# Mutating a minibinder against Vibrio cholerae ParB

A protein surface that mixes exposed strand backbone, nonpolar side chains and charged groups poses a problem of fit: a binder must replace hydrogen bonds to water and cover nonpolar atoms without burying an unpaired charge. Here that surface belonged to the chromosome partitioning protein ParB from Vibrio cholerae, and the binder was a 68-residue minibinder.

Target sequence: MNPQHQIVILKSFCLTNRQLVATGEIPYAQRIFNSWDLETSNTIEIETSEGRFLVDKKLNDVISDEYIIDINGRLSLNHIQRLPNKLAVVFGNSTVEVSEEDIKVIGRIAVALERI

Starting binder sequence: SKQTFPDGTTIQPYRATPPDKGKRIIAIVEVIKDGKPFLIEFLNPEDLSKENQELFEEFVRTVIESEQ

Backbone model:
């Protein structure tokens, strides 16, 4: 196996003041992406106050999961619940029902990196 | 936790957890040497246990030296 083919380069961002700010690039092992069914072309890294996340931007129907969403130009990380013909956004201990047209889904949280 | 080697190199371990059932949980160690980050992946998160701390640090040092 040729070691030069084992690295995936991801674009990295910081979520600050509800906006993404580019912070550079970071290398990951290719085999790790294969084990997570992630593709480089659809994946970015986002650092937040809560931790680091790999975000899959592949366009799919929204299911009940963790997402980066855009509401009126302001980005946040929220759990989304899929309901018939609408979505519910979880904000801490509160849940707000929204129409699908009122939010834009940026991507799904595919991997969480917890500091240990 | 974050650790610093005598030459100023720092390491920060993470547990990388995909939310989907059936996908592999791994340990990732971010190493910053001369202001440059690189990652070392451990396929078994137990390798970061306190019991293995000395072996872990020696392995990380070895990898850092081989990168230069």
């Amino acid at each position: 196996m040729n070691p030069q083919h084992q690295i995936v380069i991801l674009k990295s961002f910081c979520l600050t003041n509800r906006q993404l700010v580019a912070t550079g690039e970071i290398p990951y092992a290719q085999r790790i992406f294969n084990s997570w069914d992630l593709e480089t072309s659809n994946t970015i890294e986002i650092e937040t106050s809560e931790g680091r996340f790999l975000v899959d931007k592949k366009l799919n129907d929204v299911i009940s999961d963790e997402y980066i969403i855009d509401i009126n130009g302001r980005l946040s990380l929220n759990h989304i619940q899929r309901l018939p013909n609408k979505l519910a956004v979880v904000f801490g201990n509160s849940t707000v029902e929204v129409s699908e047209e009122d939010i834009k889904v940026i991507g799904r949280i595919a991997v969480a990196l917890e500091r240990i | 936790s974050k650790q610093t080697f005598p030459d100023g190199t720092t390491i920060q371990p993470y547990r990388a957890t995909p939310p989907d059932k059936g996908k592999r949980i791994i340990a990732i160690v971010e190493v910053i040497k001369d202001g440059k980050p690189f990652l070392i992946e451990f396929l078994n998160p137990e390798d970061l246990s306190k019991e293995n701390q000395e072996l872990f640090e020696e392995f990380v040092r070895t990898v850092i030296e081989s990168e230069q």

All structures were computer models, and all effects on binding were predicted from them rather than measured. Each trial mutated the parent sequence, meaning the best design so far. ParB residues are marked as the target's, and all others belong to the binder.

## Trial 1: Q12W, Y14D, P19L

Q12W and Y14D altered strand 2, and P19L the following loop. The starting design could not be placed reliably on ParB, so its contacts were unknown. With these mutations, the modelled binder appeared to underperform the parent sequence. It also lacked a defined position, leaving the loss unexplained.

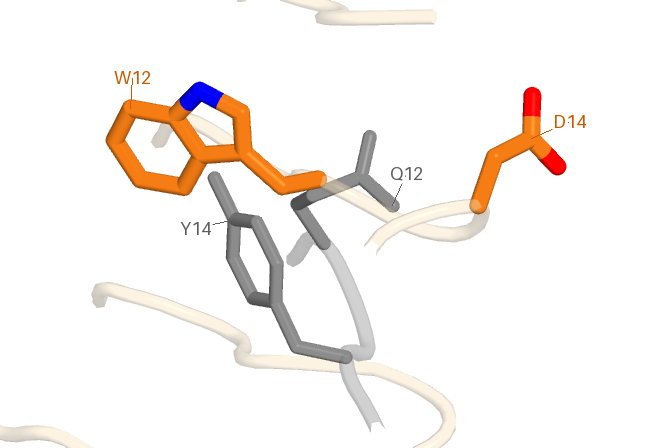
Y14D and Q12W, with old side chains gray and new ones orange; target residues, blue in other close-ups, are too distant to be drawn. Dashes in these pictures mark polar contacts in a single prediction; the description keeps to bonds found in a majority of the models.

## Trial 2: P13R

P13R put a flexible cation in place of a strand 2 proline with no known partner. The prediction was that this binder would bind worse. No dependable interface emerged to show why.

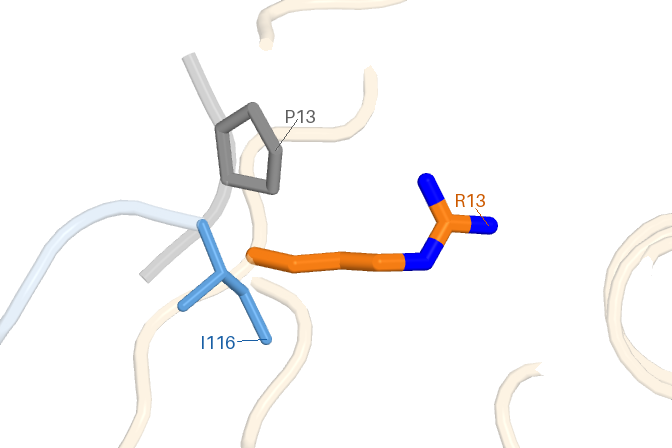
P13R with target I116.

## Trial 3: T17L, I26V, I28W

T17L made strand 2 more hydrophobic, while I26V shortened and I28W enlarged side chains on strand 3, all without known contacts. Per the model, the set probably impaired recognition of ParB. The binder's placement remained uncertain, as did the cause.

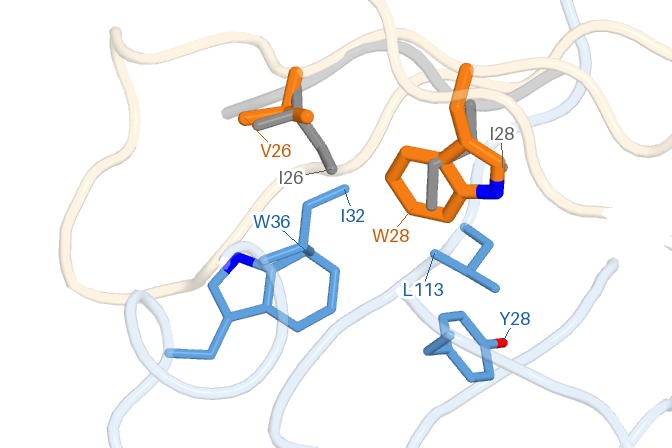
I28W and I26V with target Y28, I32, W36 and L113.

## Trial 4: Q12E, T17V, R24F

Q12E added an acid and T17V removed a hydroxyl on strand 2, while R24F made a loop residue aromatic. The original contacts were again unknown. The result was a weaker predicted hit than the parent sequence, with no settled binding mode to interpret.

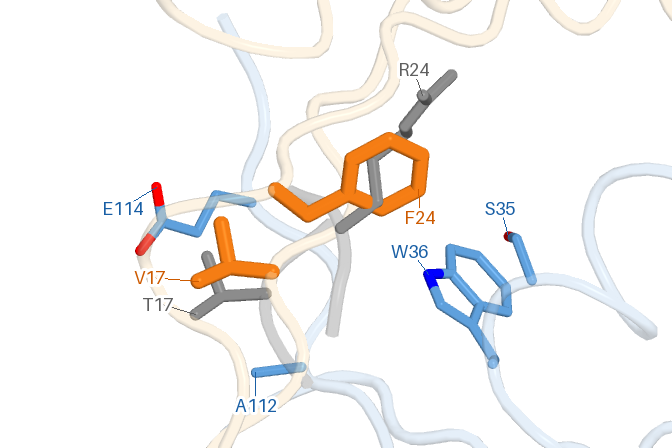
T17V and R24F with target S35, W36, A112 and E114.

## Trial 5: L39M, E51K

L39M on strand 4 and E51K in a loop replaced residues without assignable partners. Swapped into the parent sequence, they boosted predicted binding and were carried forward.

The binder now adopted a defined position. M39 formed backbone hydrogen bonds with target P27 and A29 and lay against target Y28, whereas K51 made no lasting contact. Flexible methionine may have fitted the aromatic ring better than branched leucine, although the charge reversal could also have contributed.

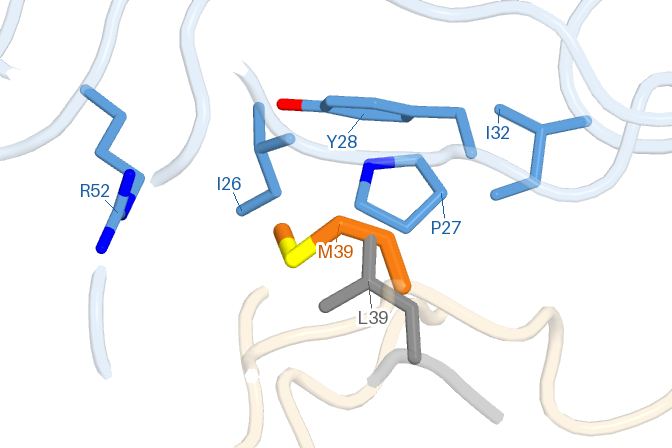
L39M with target I26, P27, Y28, I32 and R52.

## Trial 6: I28R

I28R placed a charge on strand 3, where isoleucine had touched target I32 and L113. With it in place, the modelled binder appeared to fall far short of the parent sequence. It could no longer be positioned reliably, probably because arginine was costly to bury among aliphatic side chains.

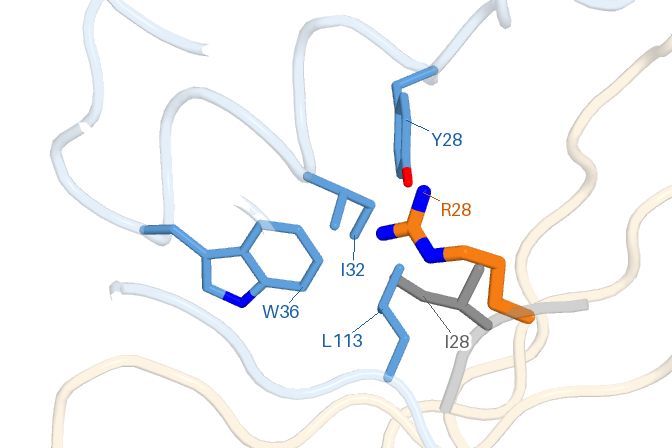
I28R with target Y28, I32, W36 and L113.

## Trial 7: P19E, M39S

P19E replaced a proline resting on target A110, and M39S shortened the methionine against target Y28. With both made, the binder was expected to bind far worse. The defined binding mode disappeared. Either polar substitution could have cost needed nonpolar contact.

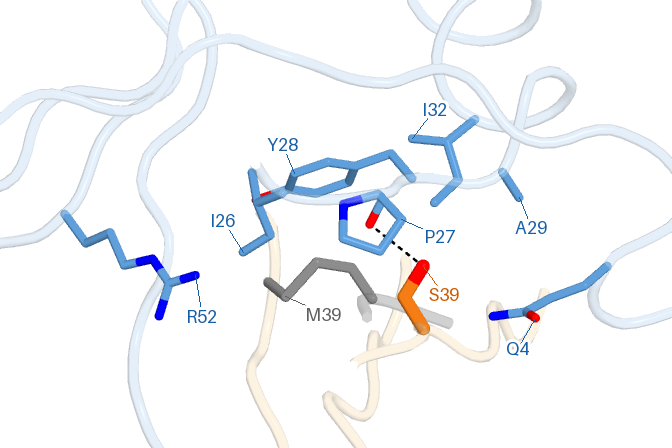
M39S with target I26, P27, Y28, A29 and I32.

## Trial 8: P19L, F59V

P19L changed the same loop proline beside target A110, and F59V a helix 2 residue with no stable target contact. Per the model, the pair probably enhanced recognition, and both were retained.

L19 touched target E66, I109 and A110 and formed a backbone hydrogen bond with the last. E41 also reached target R31. Leucine offers a longer reach and the amide hydrogen that proline lacks, a plausible explanation, although F59V was not tested separately.

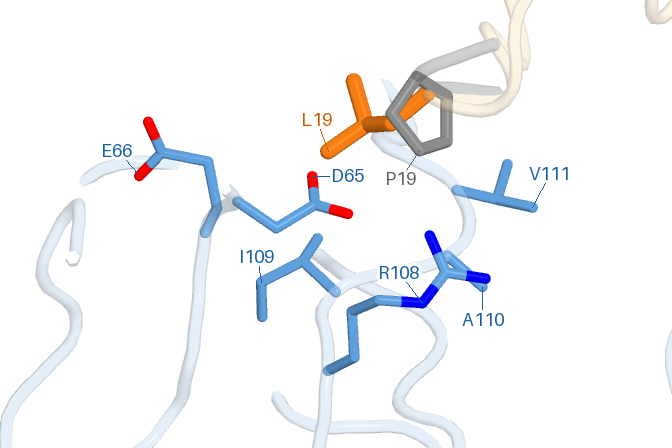
P19L with target E66, I109, A110 and V111.

## Trial 9: Q12D, P13M, T17L

Q12D, P13M and T17L replaced strand 2 residues that met target R115, I116 and A112, respectively. This variant was a weaker computed hit than the parent sequence.

The backbone bonds survived, D12 formed a salt bridge with target R115, and L17 touched target E114. However, I28 left target I32 and L113, and L19 left target E66. Those losses may have outweighed the new ion pair.

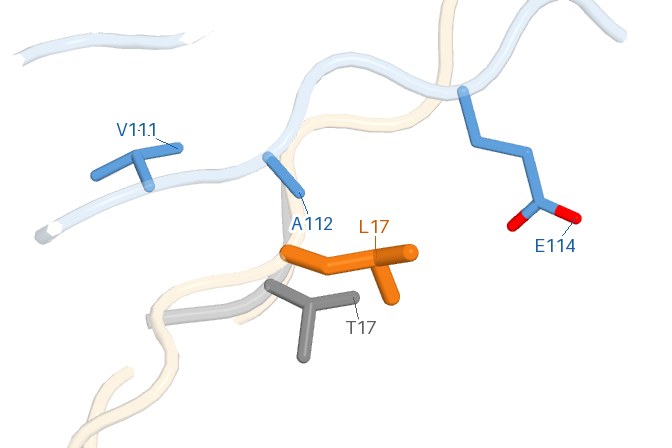
T17L with target V111, A112 and E114.

## Trial 10: E30A, L43K

E30A removed a strand 3 acid paired with target R52, and L43K replaced a strand 4 leucine grazing target R31. The variant was predicted to be about as good a binder as the parent sequence, and was not adopted. Neither new residue held a contact, while F38 gained one with target I7. The salt bridge seemed dispensable in this combination.

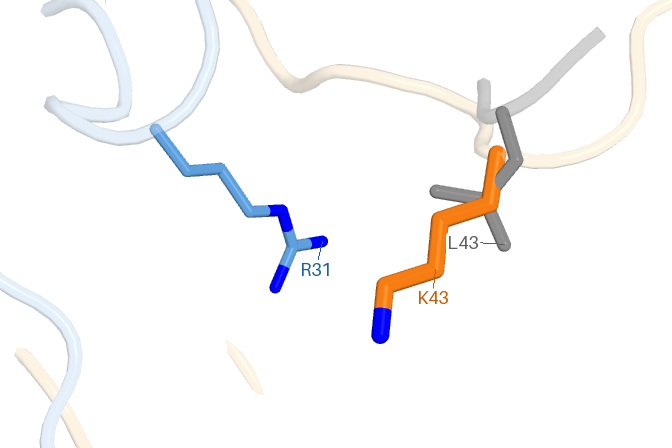
L43K with target R31.

## Trial 11: Y14I, R15P, D20E

Y14I removed a ring that met target R52 and L113 through R115. R15P replaced an arginine bound to target E114 through both backbone and charge, and D20E lengthened a loop acid paired with target R108. With these in place, the modelled binder appeared to underperform the parent sequence by a wide margin.

No reliable placement remained. Proline cannot donate a backbone hydrogen bond and may have broken the pairing of strand 2, though the other mutations could have shared responsibility.

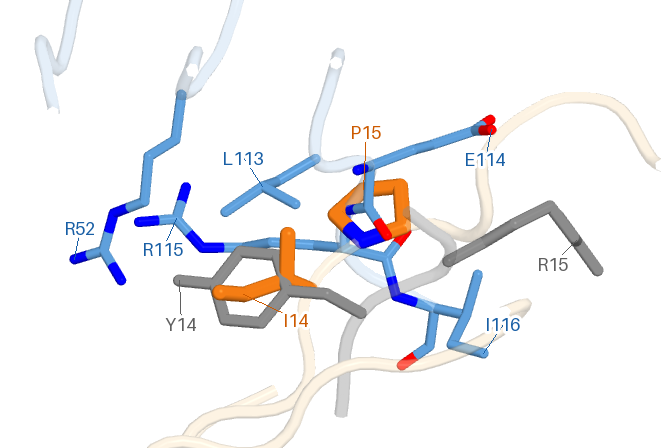
Y14I and R15P with target R52 and L113 through I116.

## Trial 12: P18A, L19V

P18A altered a contact with target W36, and L19V shortened the leucine against target E66, I109 and A110. The model indicated that this binder would bind worse.

A18 still touched target W36, but V19 kept only its backbone bond. K23 and R24 lost their contacts with target W36, and I28 shifted there from target L113. Despite small gains elsewhere, the shorter side chains may have loosened the loop's fit.

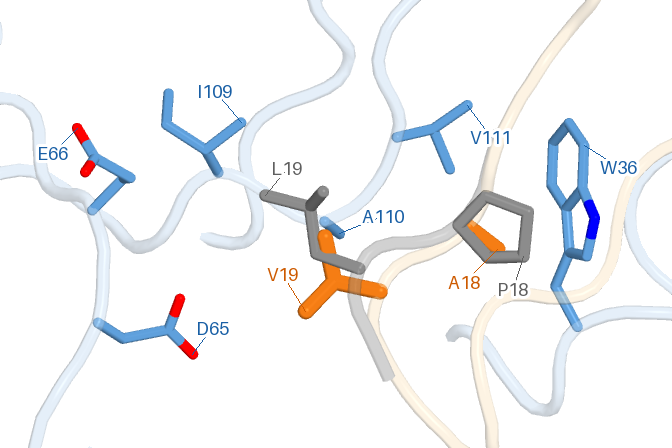
L19V and P18A with target W36, E66, I109 and A110.

## Trial 13: L43G, Q53R, F56R

L43G removed the side chain skimming target R31, while Q53R and F56R changed helix 2 positions outside the interface. Per the model, they probably improved recognition, and all joined the parent sequence.

None of the new residues engaged ParB steadily. A16 gained contact with target L113 and E41 lost contact with target R31, shifts that did not clearly explain the improvement.

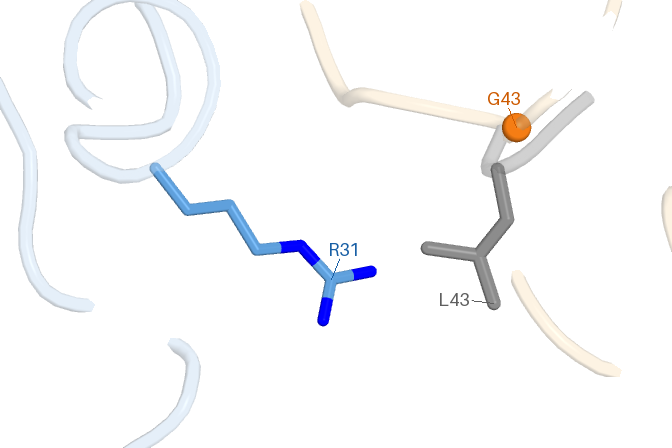
L43G with target R31.

## Trial 14: R24T, E65S

R24T changed a loop residue whose backbone bonded to target W36, and E65S a helix 2 residue brushing target Q4 and H5. The predicted hit was comparable to the parent sequence, which was kept. T24 preserved the bond, presumably because it required no arginine side chain. S65 made no persistent contact, and M39 reached target R52.

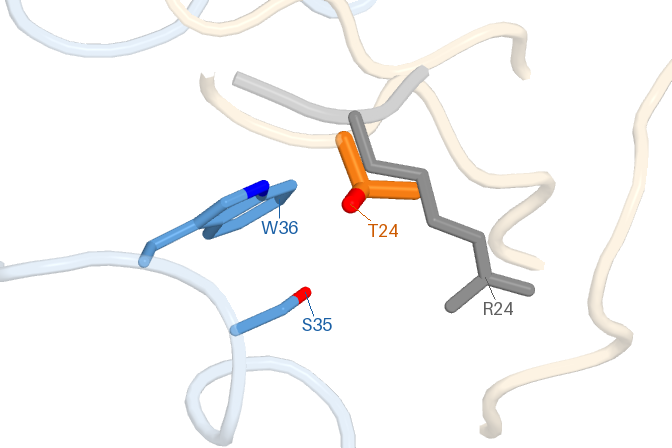
R24T with target S35 and W36.

## Trial 15: L19P, M39E

L19P restored proline where leucine met target E66 and I109 through V111. M39E introduced an acid against target I26 and Y28. Swapped into the parent sequence, they severely impaired computed binding.

P19 touched only target A110, without the backbone bond, and D20 lost its salt bridge to target R108. E39 kept methionine's contacts and paired with target R52, but lay near target E45. Charge repulsion and the weakened loop attachment were both plausible causes.

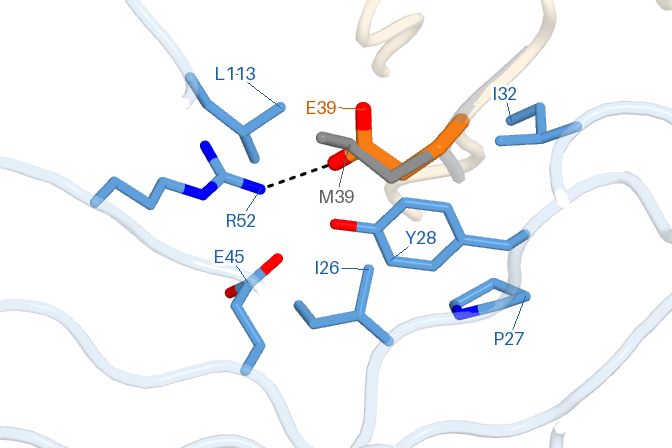
M39E with target I26, Y28, E45 and R52.

## Trial 16: K23G, M39T

K23G removed a loop side chain lying on target W36, and M39T shortened the one against target I26 and Y28. The variant was a worse predicted binder than the parent sequence.

G23 made no stable contact. T39 retained its backbone bonds and contact with target Y28, but exchanged target I26 for target I32. Reduced nonpolar coverage at either site may have been responsible.

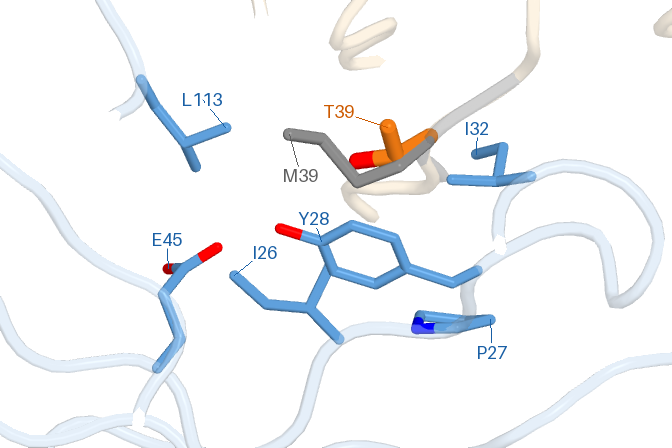
M39T with target I26, P27, Y28 and I32.

## Trial 17: L48V

L48V trimmed a helix 1 side chain that touched target I116. With it in place, the modelled binder appeared to outbind the parent sequence, and the mutation was kept.

V48 maintained that contact, while I40, E41 and E58 newly engaged target Q4, the latter two through hydrogen bonds. The benefit may have been indirect, with the smaller residue letting the binder settle differently.

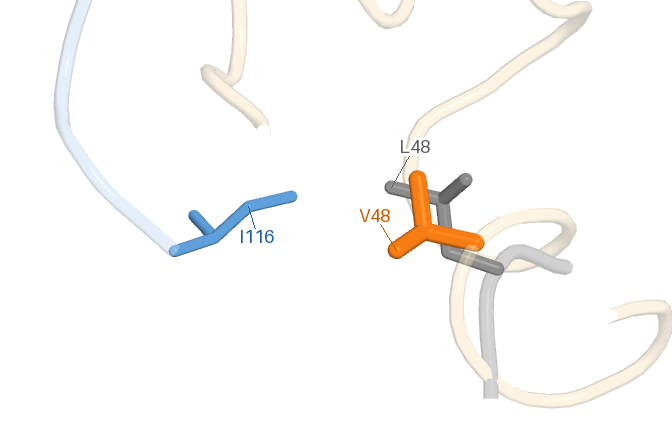
L48V with target I116.

## Trial 18: Y14R, L19V, I40V

Y14R replaced the ring lying along target L113 through R115. L19V shortened the side chain against target E66, I109 and V111, and I40V the strand 4 contact with target Q4. With these made, the binder was expected to bind worse than the parent sequence.

R14 sat near target R52 and R115, suggesting repulsion. V19 kept its backbone bond but no longer reached target E66 or V111, and V40 and E58 lost target Q4, so poorer packing may also have contributed.

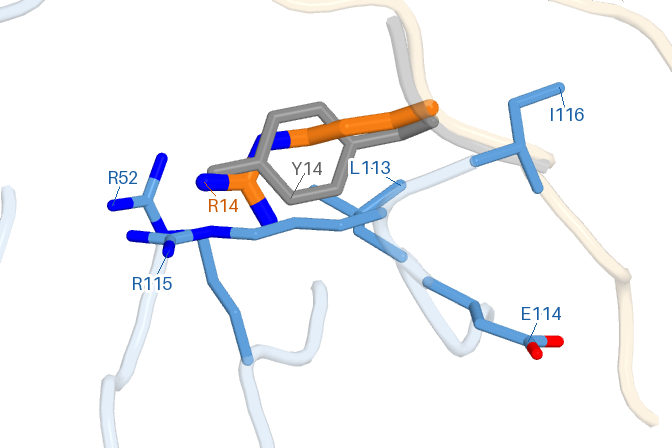
Y14R with target R52 and L113 through I116.

## The resulting design

The best design came from trial 17 and carried P19L, L39M, L43G, L48V, E51K, Q53R, F56R and F59V. It was predicted to bind far better than the starting design, through a confidently modelled interface.

Final binder sequence: SKQTFPDGTTIQPYRATPLDKGKRIIAIVEVIKDGKPFMIEFGNPEDVSKKNRELREEVVRTVIESEQ

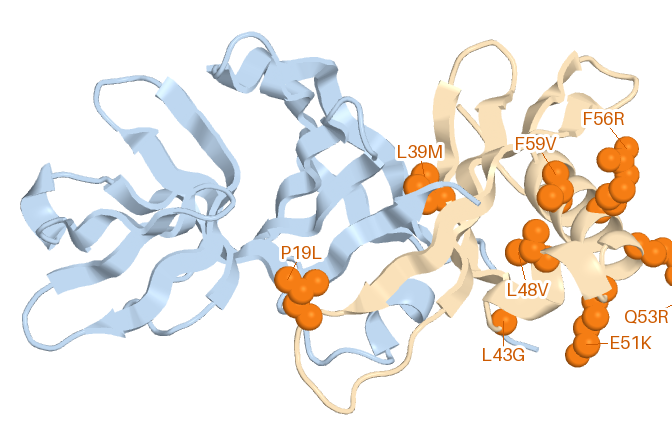
The final complex, with the target pale blue, the binder pale orange and side chains that differ from the start as orange spheres.

## What ParB asked of a binder

The predictions favored backbone pairing along two stretches of ParB. P13, R15, T17 and L19 bonded to target I116, E114, A112 and A110, respectively, while M39 bonded to target P27 and A29.

Around that framework, they favored leucine at binder position 19, methionine at 39, tyrosine at 14, isoleucine at 28 and valine at 48. A16, P18, K23 and I26 covered target W36. R15, D20, E30 and E41 complemented the charges of target E114, R108, R52 and R31, respectively, although E30 appeared replaceable.

The predictions disfavored arginine at binder positions 14 and 28, proline at 15 and 19, valine or glutamate at 19, and small polar or acidic residues at 39. Of these preferences, only I28R and L48V were tested alone, so the rest remained inferences from combined mutations. Variants that gained a salt bridge while losing packing or backbone pairing were predicted to bind worse.